# Mutating a minibinder against a Halorhabdus tiamatea membrane lipoprotein

The target is a membrane lipoprotein from Halorhabdus tiamatea SARL4B.

Target sequence: MRRRTLLAGLSTAAVAVTAGCASLSSCENETRIRLVRDPPPPTYRDAYEPIVYEELPADERAFLDESFVDGPLAENELHVVCTTDSAAARSFTDRVQENLREADHGGAPMGGAPHVYVSRNETWYDIFLFVNGTQISF

Starting binder sequence: MNLEEFKKLLNEEVDNPEDKKKVLAMWKYLAEKYSEEKGYYAAYIFMHGKLPENPDLTEEEIIEFMVLARKIAYAKPEDVEKILSQ

Predicted starting complex, target first:
């Protein structure tokens, strides 16, 4: 087991959880995410370059596995993670922001850009992503 | 912002007449359902693809407006009222 992972997990998790504990107020960097099945019509797919789930690092895939919803968003809240202790959540967030900065979105209609999808098994998902209350992607 | 002020904003910001109709329809629906201010926030999301600064919206409202904006974005103008009434 890597020393960084053990030490960070032990001390940070204890502080983040116990110091306001089940309260997210102890979570200095909070990520809220859901991946909702809502593909664009086929005629607009060329306007987007999705993040391909199968090409992601294993830790990012594992992080996302808790976040997929195949129907409309339920009454359940977004999947919530303390980014301070989750390198995968931070890495995925950076990937989303980079894709949003680099995307051309040529051909997307008003209201459909800027936007980044995740594809998994050729099914496309919207990325509802907030960091510390700030909307990063939708 | 009231309807007349919003129409003026649309005429200044949006050139495409089909896009104007979509944005106006969404604004009218949400202004009646919630408030004129929230109608403006939803229209802003549609026109700019992002939140305005410091919106007075819950997380649930943000998601609702963003999902609705995308449904309307991909719809034909004649289908917008059906989407809104769902």
């Amino acid at each position: 087991m890597r020393r960084r992972t053990l030490l960070a997990g032990l001390s940070t998790a204890a502080v983040a959880v116990t110091a306001g504990c089940a309260s997210l107020s102890s979570c200095e960097n909070e990520t809220r995410i859901r991946l909702v099945r809502d593909p664009p019509p086929p005629t607009y797919r060329d306007a987007y370059e999705p993040i391909v789930y199968e090409e992601l690092p294993a830790d990012e895939r594992a992080f996302l596995d808790e976040s997929f919803v195949d129907g409309p968003l339920a009454e359940n809240e977004l999947h919530v993670v303390c980014t301070t202790d989750s390198a995968a959540a931070r890495s995925f967030t950076d990937r989303v922001q980079e894709n949003l900065r680099e995307a051309d979105h040529g051909g997307a209609p008003m209201g459909g850009a800027p936007h980044v999808y995740v594809s998994r098994n050729e099914t496309w998902y919207d990325i509802f992503l907030f960091v510390n209350g700030t909307q990063i992607s939708f | 912002m009231n309807l007349e002020e919003f129409k003026k904003l649309l005429n200044e910001e949006v050139d495409n007449p089909e896009d104007k109709k979509k944005v106006l329809a969404m604004w009218k629906y949400l202004a009646e359902k919630y408030s004129e201010e929230k109608g403006y926030y939803a229209a802003y999301i549609f026109m700019h693809g992002k939140l305005p600064e410091n919106p007075d919206l819950t997380e649930e409202e943000i998601i609702e407006f963003m999902v609705l904006a995308r449904k309307i974005a991909y719809a034909k103008p004649e289908d917008v009222e059906k989407i809104l009434s769902q």

Every structure and effect described here is computed rather than measured.

1. Mutant E59Y+I62L+V67I+R70Y is predicted to be a severely compromised binder. All four positions lie on the binder's helix 4. In the starting design, E59, I62 and V67 rest against target L78, F130 and F128, respectively. Binder R70 forms a salt bridge with target D126 and hydrogen bonds to H115 and the backbone of F138. Tyrosine cannot replace that charge, which makes R70Y a suspect, but the mutant has no reliable pose and four changes share the blame. The starting sequence remains the working design.

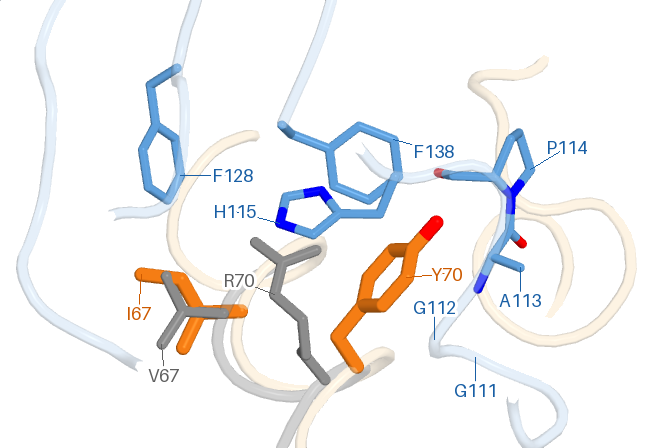
R70Y and V67I overlaid on the starting pose near target H115, F128 and F138, with old side chains gray, new ones orange and target residues blue. These views use one predicted model apiece and draw its polar contacts as dashes; the discussion ignores those that don't recur across predictions.

2. After D19N+F46Q+E59D+R70Y, the binder likely binds far more loosely. Before the change, binder D19 (helix 2) and F46 (helix 3) both touch target M110, and F46 makes a backbone hydrogen bond with G111. Glutamine removes an aromatic ring from this patch, while aspartate shortens the side chain that reaches target L78. No dependable pose emerges. R70Y is common to both mutants so far, though neither isolates it.

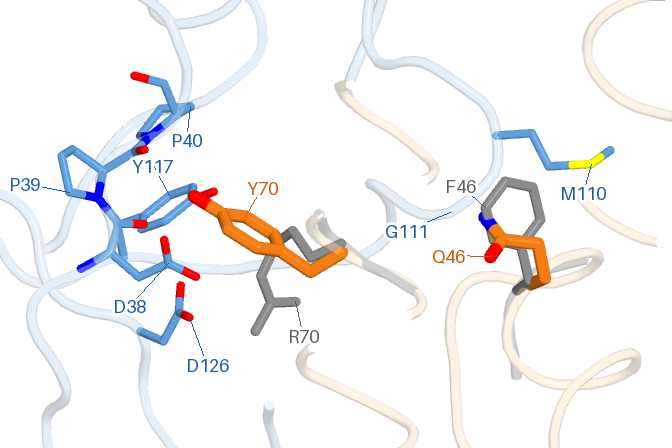
R70Y and F46Q overlaid on the starting pose near target M110, G111 and D126.

3. E59I, compared with the working design, is predicted to reduce affinity for the target. The isoleucine keeps glutamate's contact with target L78 and adds one with R32. Elsewhere, binder R70 gains a salt bridge with target D38, and Y74 reaches G112. Extra contacts need not mean a better interface: a hydrophobic side chain may simply be a poorer neighbor than an acidic one for the positive R32.

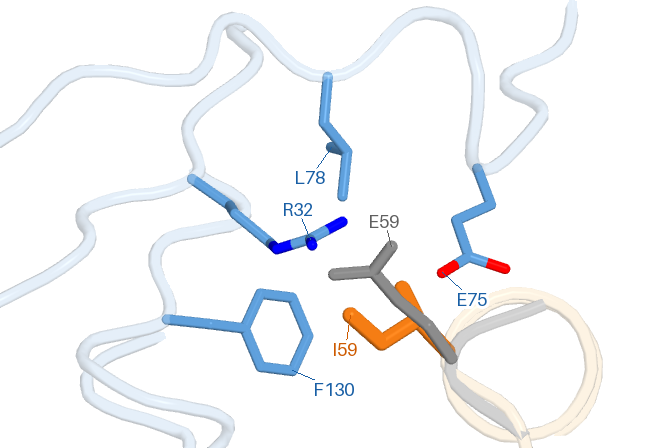
E59I with target R32, E75, L78 and F130.

4. The computed outcome of M66Y is no real change in binding to the target. On helix 4, tyrosine lies against target Q135 and F138 just as methionine does, while binder loop residue L51 loses contact with Q135. The site appears to have room for an aromatic ring without rewarding it in this setting. The working design keeps M66.

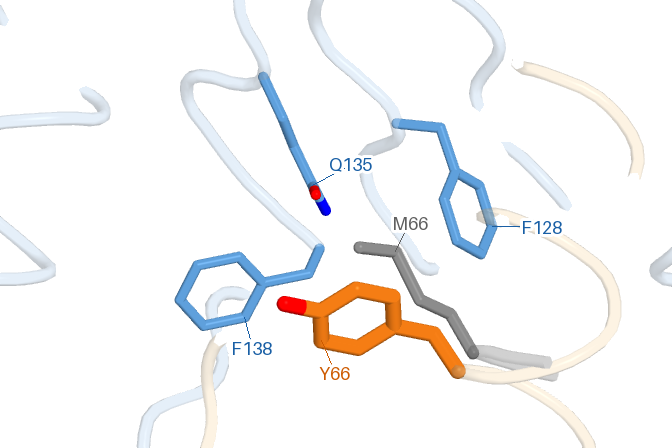
M66Y with target F128, Q135 and F138.

5. Engineered into the working design, Y74E is expected to loosen binding greatly. Binder Y74, on helix 4, nestles among target P40, P41, Y44, Y48 and P109 and hydrogen bonds to Y48 and Y117. Prolines and tyrosines offer good surfaces for an aromatic ring. Glutamate removes the ring and brings a charge to this largely nonpolar pocket, which probably explains why the mutant finds no convincing pose.

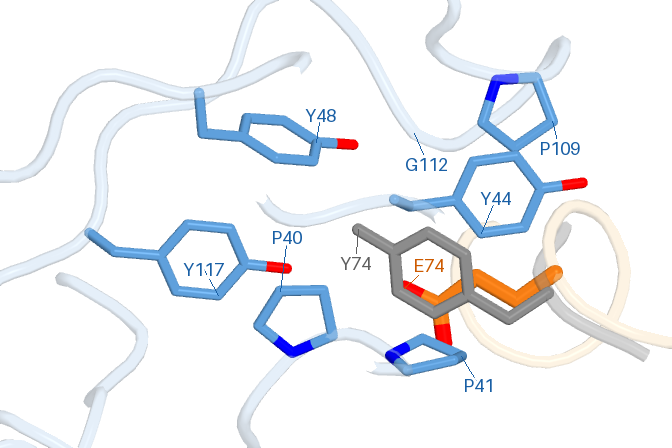
Y74E overlaid on the starting pose among target P40, P41, Y44, Y48, P109 and Y117.

6. Against the working design, the predicted binding of V23I+L51N+E53D+M66Y is better. Binder I23 (helix 2) and D53 (a loop) make no lasting target contact. N51 replaces leucine's nonpolar contact with target Q135 by a hydrogen bond, a natural pairing of two amides. Y66 now lies against target M110, F128 and F138 instead of Q135 and F138.

   The surroundings adjust too. Binder V14, D19 and F46 release target M110, whose backbone now hydrogen bonds to that of binder G49. Binder E60 forms a salt bridge with target R34, which I63 also touches. Since M66Y alone was neutral, N51 and Y66 may cooperate, but no single mutation can take the credit. All four enter the working design.

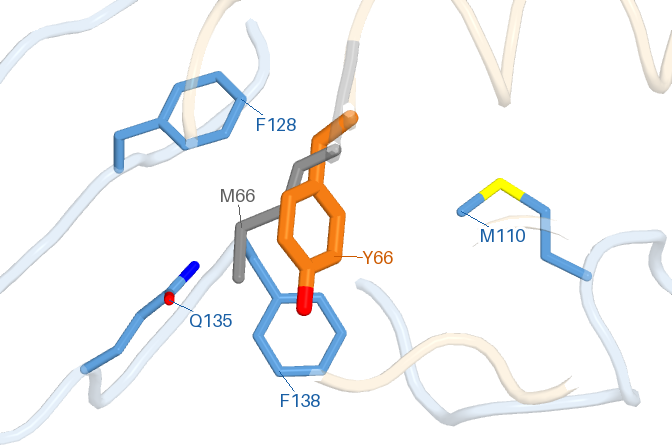
M66Y with target M110, F128, Q135 and F138.

7. Mutant N51L+N54D+Y66Q+V67Y behaves, in prediction, as a much weaker binder. L51 gives up the hydrogen bond to target Q135 and touches F138. Q66 takes over bonding to Q135 and keeps F138, but loses M110 and F128. The bulky Y67 leaves target F128 for L73, and loop position 54 stays off the interface. The G49 backbone bond and the R34 contacts disappear, while binder D19 and F46 return to M110. Losing two contacts with F128 may be costly, although these mutations cannot be separated.

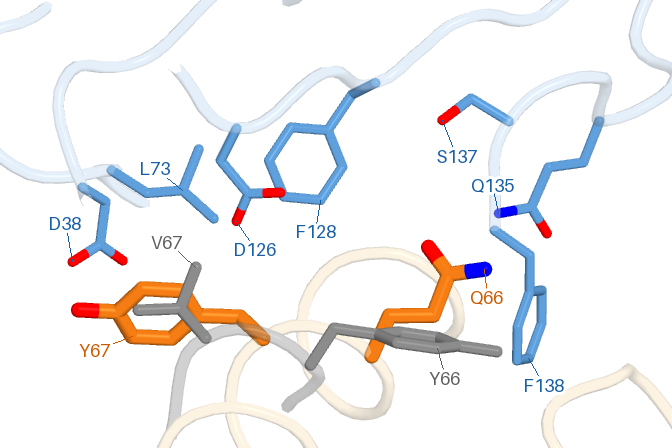
Y66Q and V67Y with target L73, F128, Q135 and F138.

8. After E59L+E60A+Y66W+Y74Q, the binder likely binds much less tightly. In the working design, binder E59 and E60 form salt bridges with target R32 and R34, and neither replacement can do so. Tryptophan adds bulk where Y66 meets target M110, F128 and F138, and glutamine takes the ring out of the Y74 pocket. With no trustworthy pose, the cause is uncertain, though the result with Y74E suggests that losing this ring could be enough.

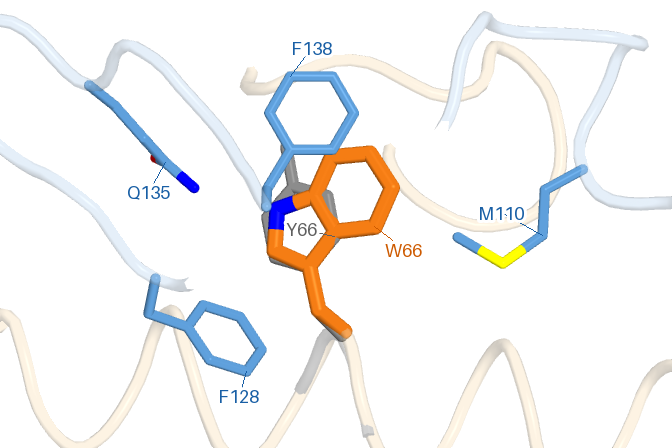
Y66W overlaid on the working design's pose near target M110, F128, Q135 and F138.

9. I63S is predicted to reduce affinity sharply relative to the working design. Binder I63, on helix 4, spans target R34, L73 and F128, whereas the small, polar serine reaches only F128. The binder shifts, losing the G49 backbone bond, the E60 salt bridge and the contact of Y66 with target M110, while D19 and F46 move back onto M110. Isoleucine's nonpolar bulk seems to help seat the whole helix.

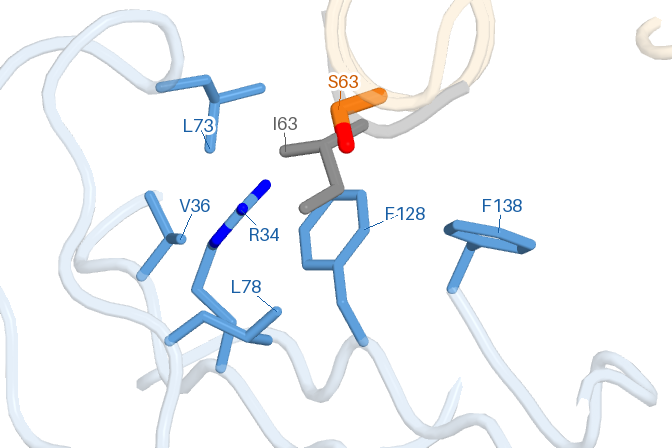
I63S with target R34, V36, L73, L78 and F128.

10. The modelled outcome of E59P is a large loss of binding. Glutamate here lies against target R32, L78 and F130 and pairs its charge with R32. Proline offers neither that charge nor that reach, and it constrains the backbone of helix 4. The mutant has no reliable pose to tell these effects apart, but E59I also fared worse, which suggests that the glutamate itself matters.

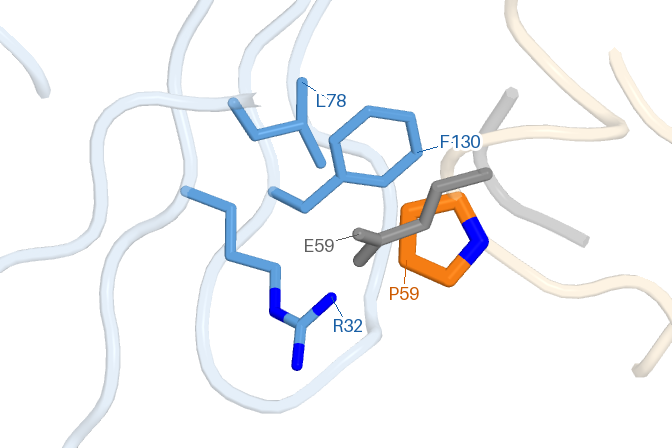
E59P with target R32, L78 and F130.

11. Introduced into the working design, A25E is predicted to tighten binding. Position 25 is on helix 2, and neither alanine nor glutamate holds a contact with the target. The differences appear on helix 4: binder I63 gains target P72 and L78, V67 gains V36, and E60 loses its salt bridge with R34. The effect is presumably indirect, and the contacts do not reveal how it arises. A25E joins the working design.

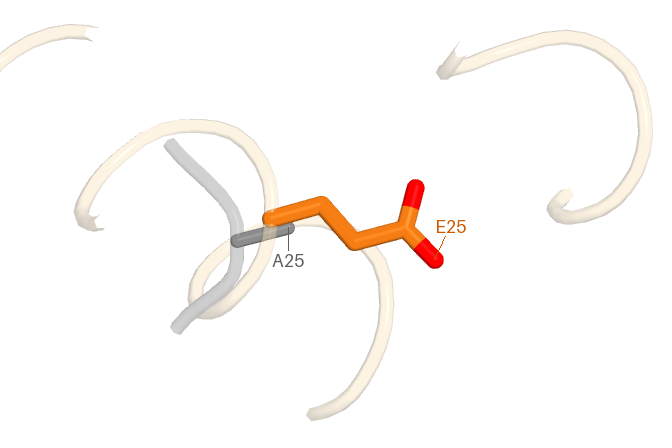
A25E, with no target residue close enough to be drawn.

12. The predicted binding of W27Y+M47F+E59P+V67Y is far worse than that of the working design. Binder W27 (helix 2) has no steady hold on the target, and M47 (helix 3) only grazes G111. V67 fits among target V36, P72 and F128, where tyrosine may be too large. No credible pose results, but E59P, which removes the salt bridge with target R32, was very damaging alone and could account for this.

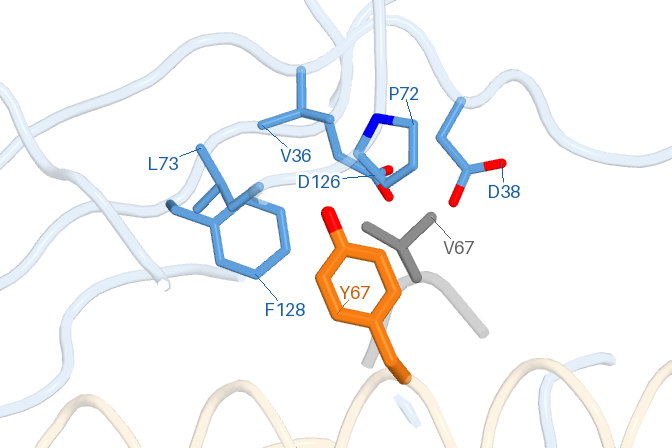
V67Y with target V36, P72, L73 and F128.

13. Mutant I45W+N51S+E59L+V67N is expected to be a badly compromised binder. Tryptophan enlarges a helix 3 residue that only brushes target M110. Serine may be too short to keep N51's hydrogen bond with target Q135, leucine cannot pair with R32, and asparagine puts a polar amide into the nonpolar site of V67. Each is a plausible cost, and without a dependable pose none can be singled out.

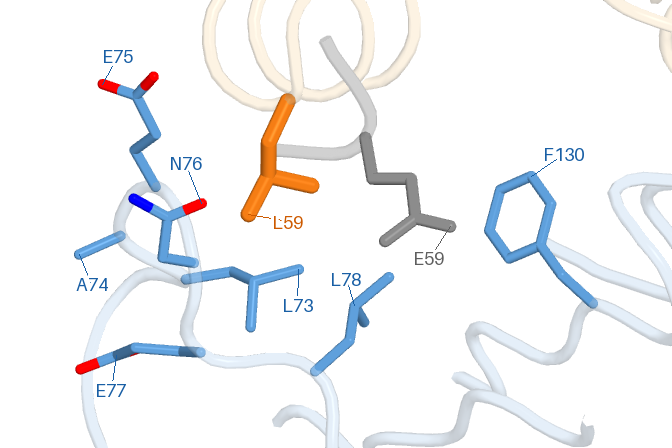
E59L with target L73, E75, L78 and F130.

14. After R70S, the binder likely binds far more loosely. The arginine lies along target M110 and H115, hydrogen bonds to H115 and the F138 backbone, and forms a salt bridge with D126. Serine merely skims target D38, G111 and H115. The pose moves: binder I63 loses R34 and P72, E64 loses L73, and D19 and F46 again settle on M110. This single mutation suggests that arginine's length and charge anchor the helix, consistent with both R70Y mutants.

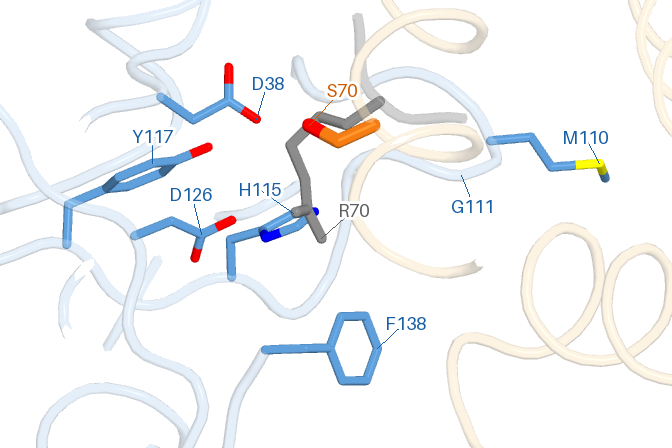
R70S with target D38, M110, H115, D126 and F138.

15. Y74K, compared with the working design, is predicted to reduce affinity severely. Lysine has a long hydrocarbon stem, but no flat ring to lay against target P40, P41, Y44 and P109, and no hydroxyl for Y48. The mutant yields no convincing pose. Since opposite charges both fare badly here, the missing tyrosine probably matters more than the sign of the charge.

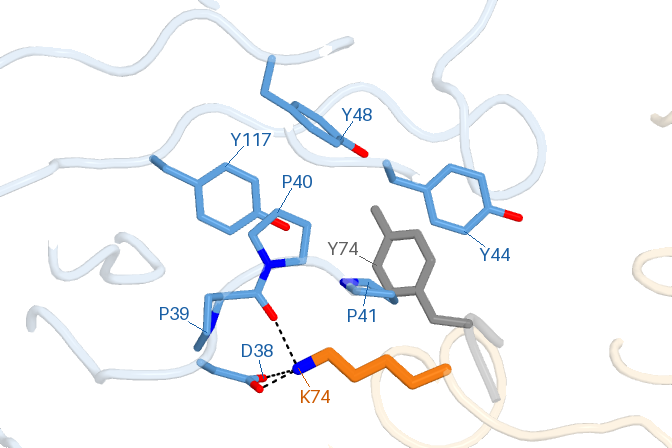
Y74K with target P40, P41, Y44, Y48 and Y117.

16. The computed outcome of I63K is a large loss of binding. Isoleucine fills the space between target R34, P72, L78 and F128. Lysine would bring a positive charge into this mostly hydrophobic site, next to the positive R34, and no reliable pose is found. Together with I63S, this points to a need for nonpolar character as well as size.

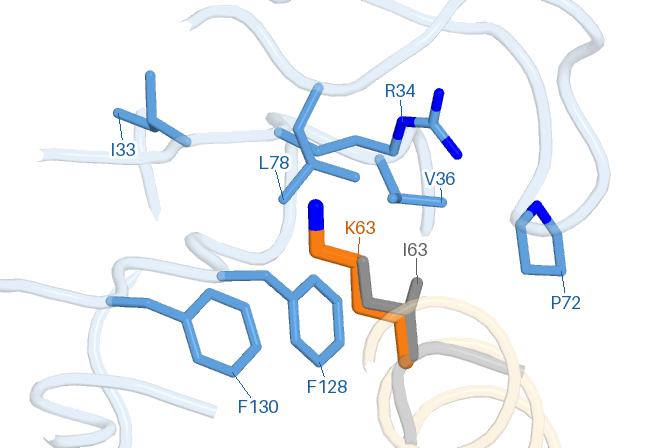
I63K overlaid on the working design's pose near target R34, P72, L78 and F128.

The best design overall is mutant 11, which carries V23I+A25E+L51N+E53D+M66Y. It is predicted to bind far better than the starting design, with a confidently modelled interface.

Final binder sequence: MNLEEFKKLLNEEVDNPEDKKKILEMWKYLAEKYSEEKGYYAAYIFMHGKNPDNPDLTEEEIIEFYVLARKIAYAKPEDVEKILSQ

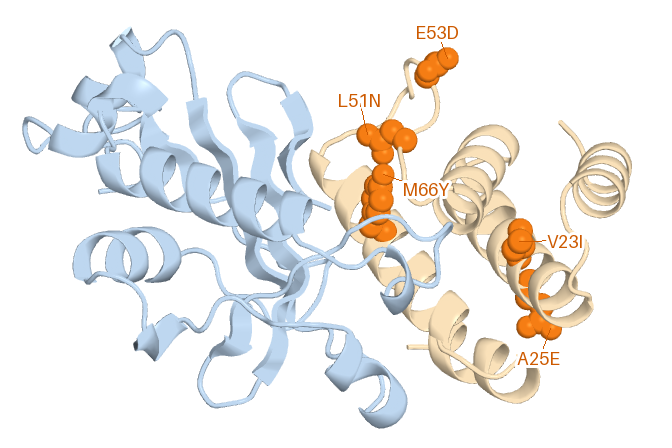
The whole final complex, with the target pale blue, the binder pale orange and side chains that differ from the start as orange spheres.

The predictions favor a binder that lays helix 4 across the target's strands and neighboring loops. Single mutations mark four positions as carrying the interface. Position 59 favors glutamate, which pairs with target R32. Position 63 favors a substantial hydrophobic side chain, here isoleucine, against R34, P72, L78 and F128. Position 70 favors arginine, reaching D126, H115 and the F138 backbone. Position 74 favors tyrosine, with its ring among P40, P41, Y44 and P109 and a hydrogen bond to Y48.

The evidence is less direct for the supporting positions. The favored design has a compact valine at 67 against target V36, P72 and F128, a tyrosine at 66 against M110, F128 and F138, and an asparagine at 51 bonded to Q135. It also carries E25, whose predicted benefit comes without touching the target.

The predictions argue against isoleucine or proline at 59, a small polar or positively charged residue at 63, a short uncharged one at 70, and either charge at 74. Other residues tried at these four positions appear only in combinations, all of them predicted to bind far worse.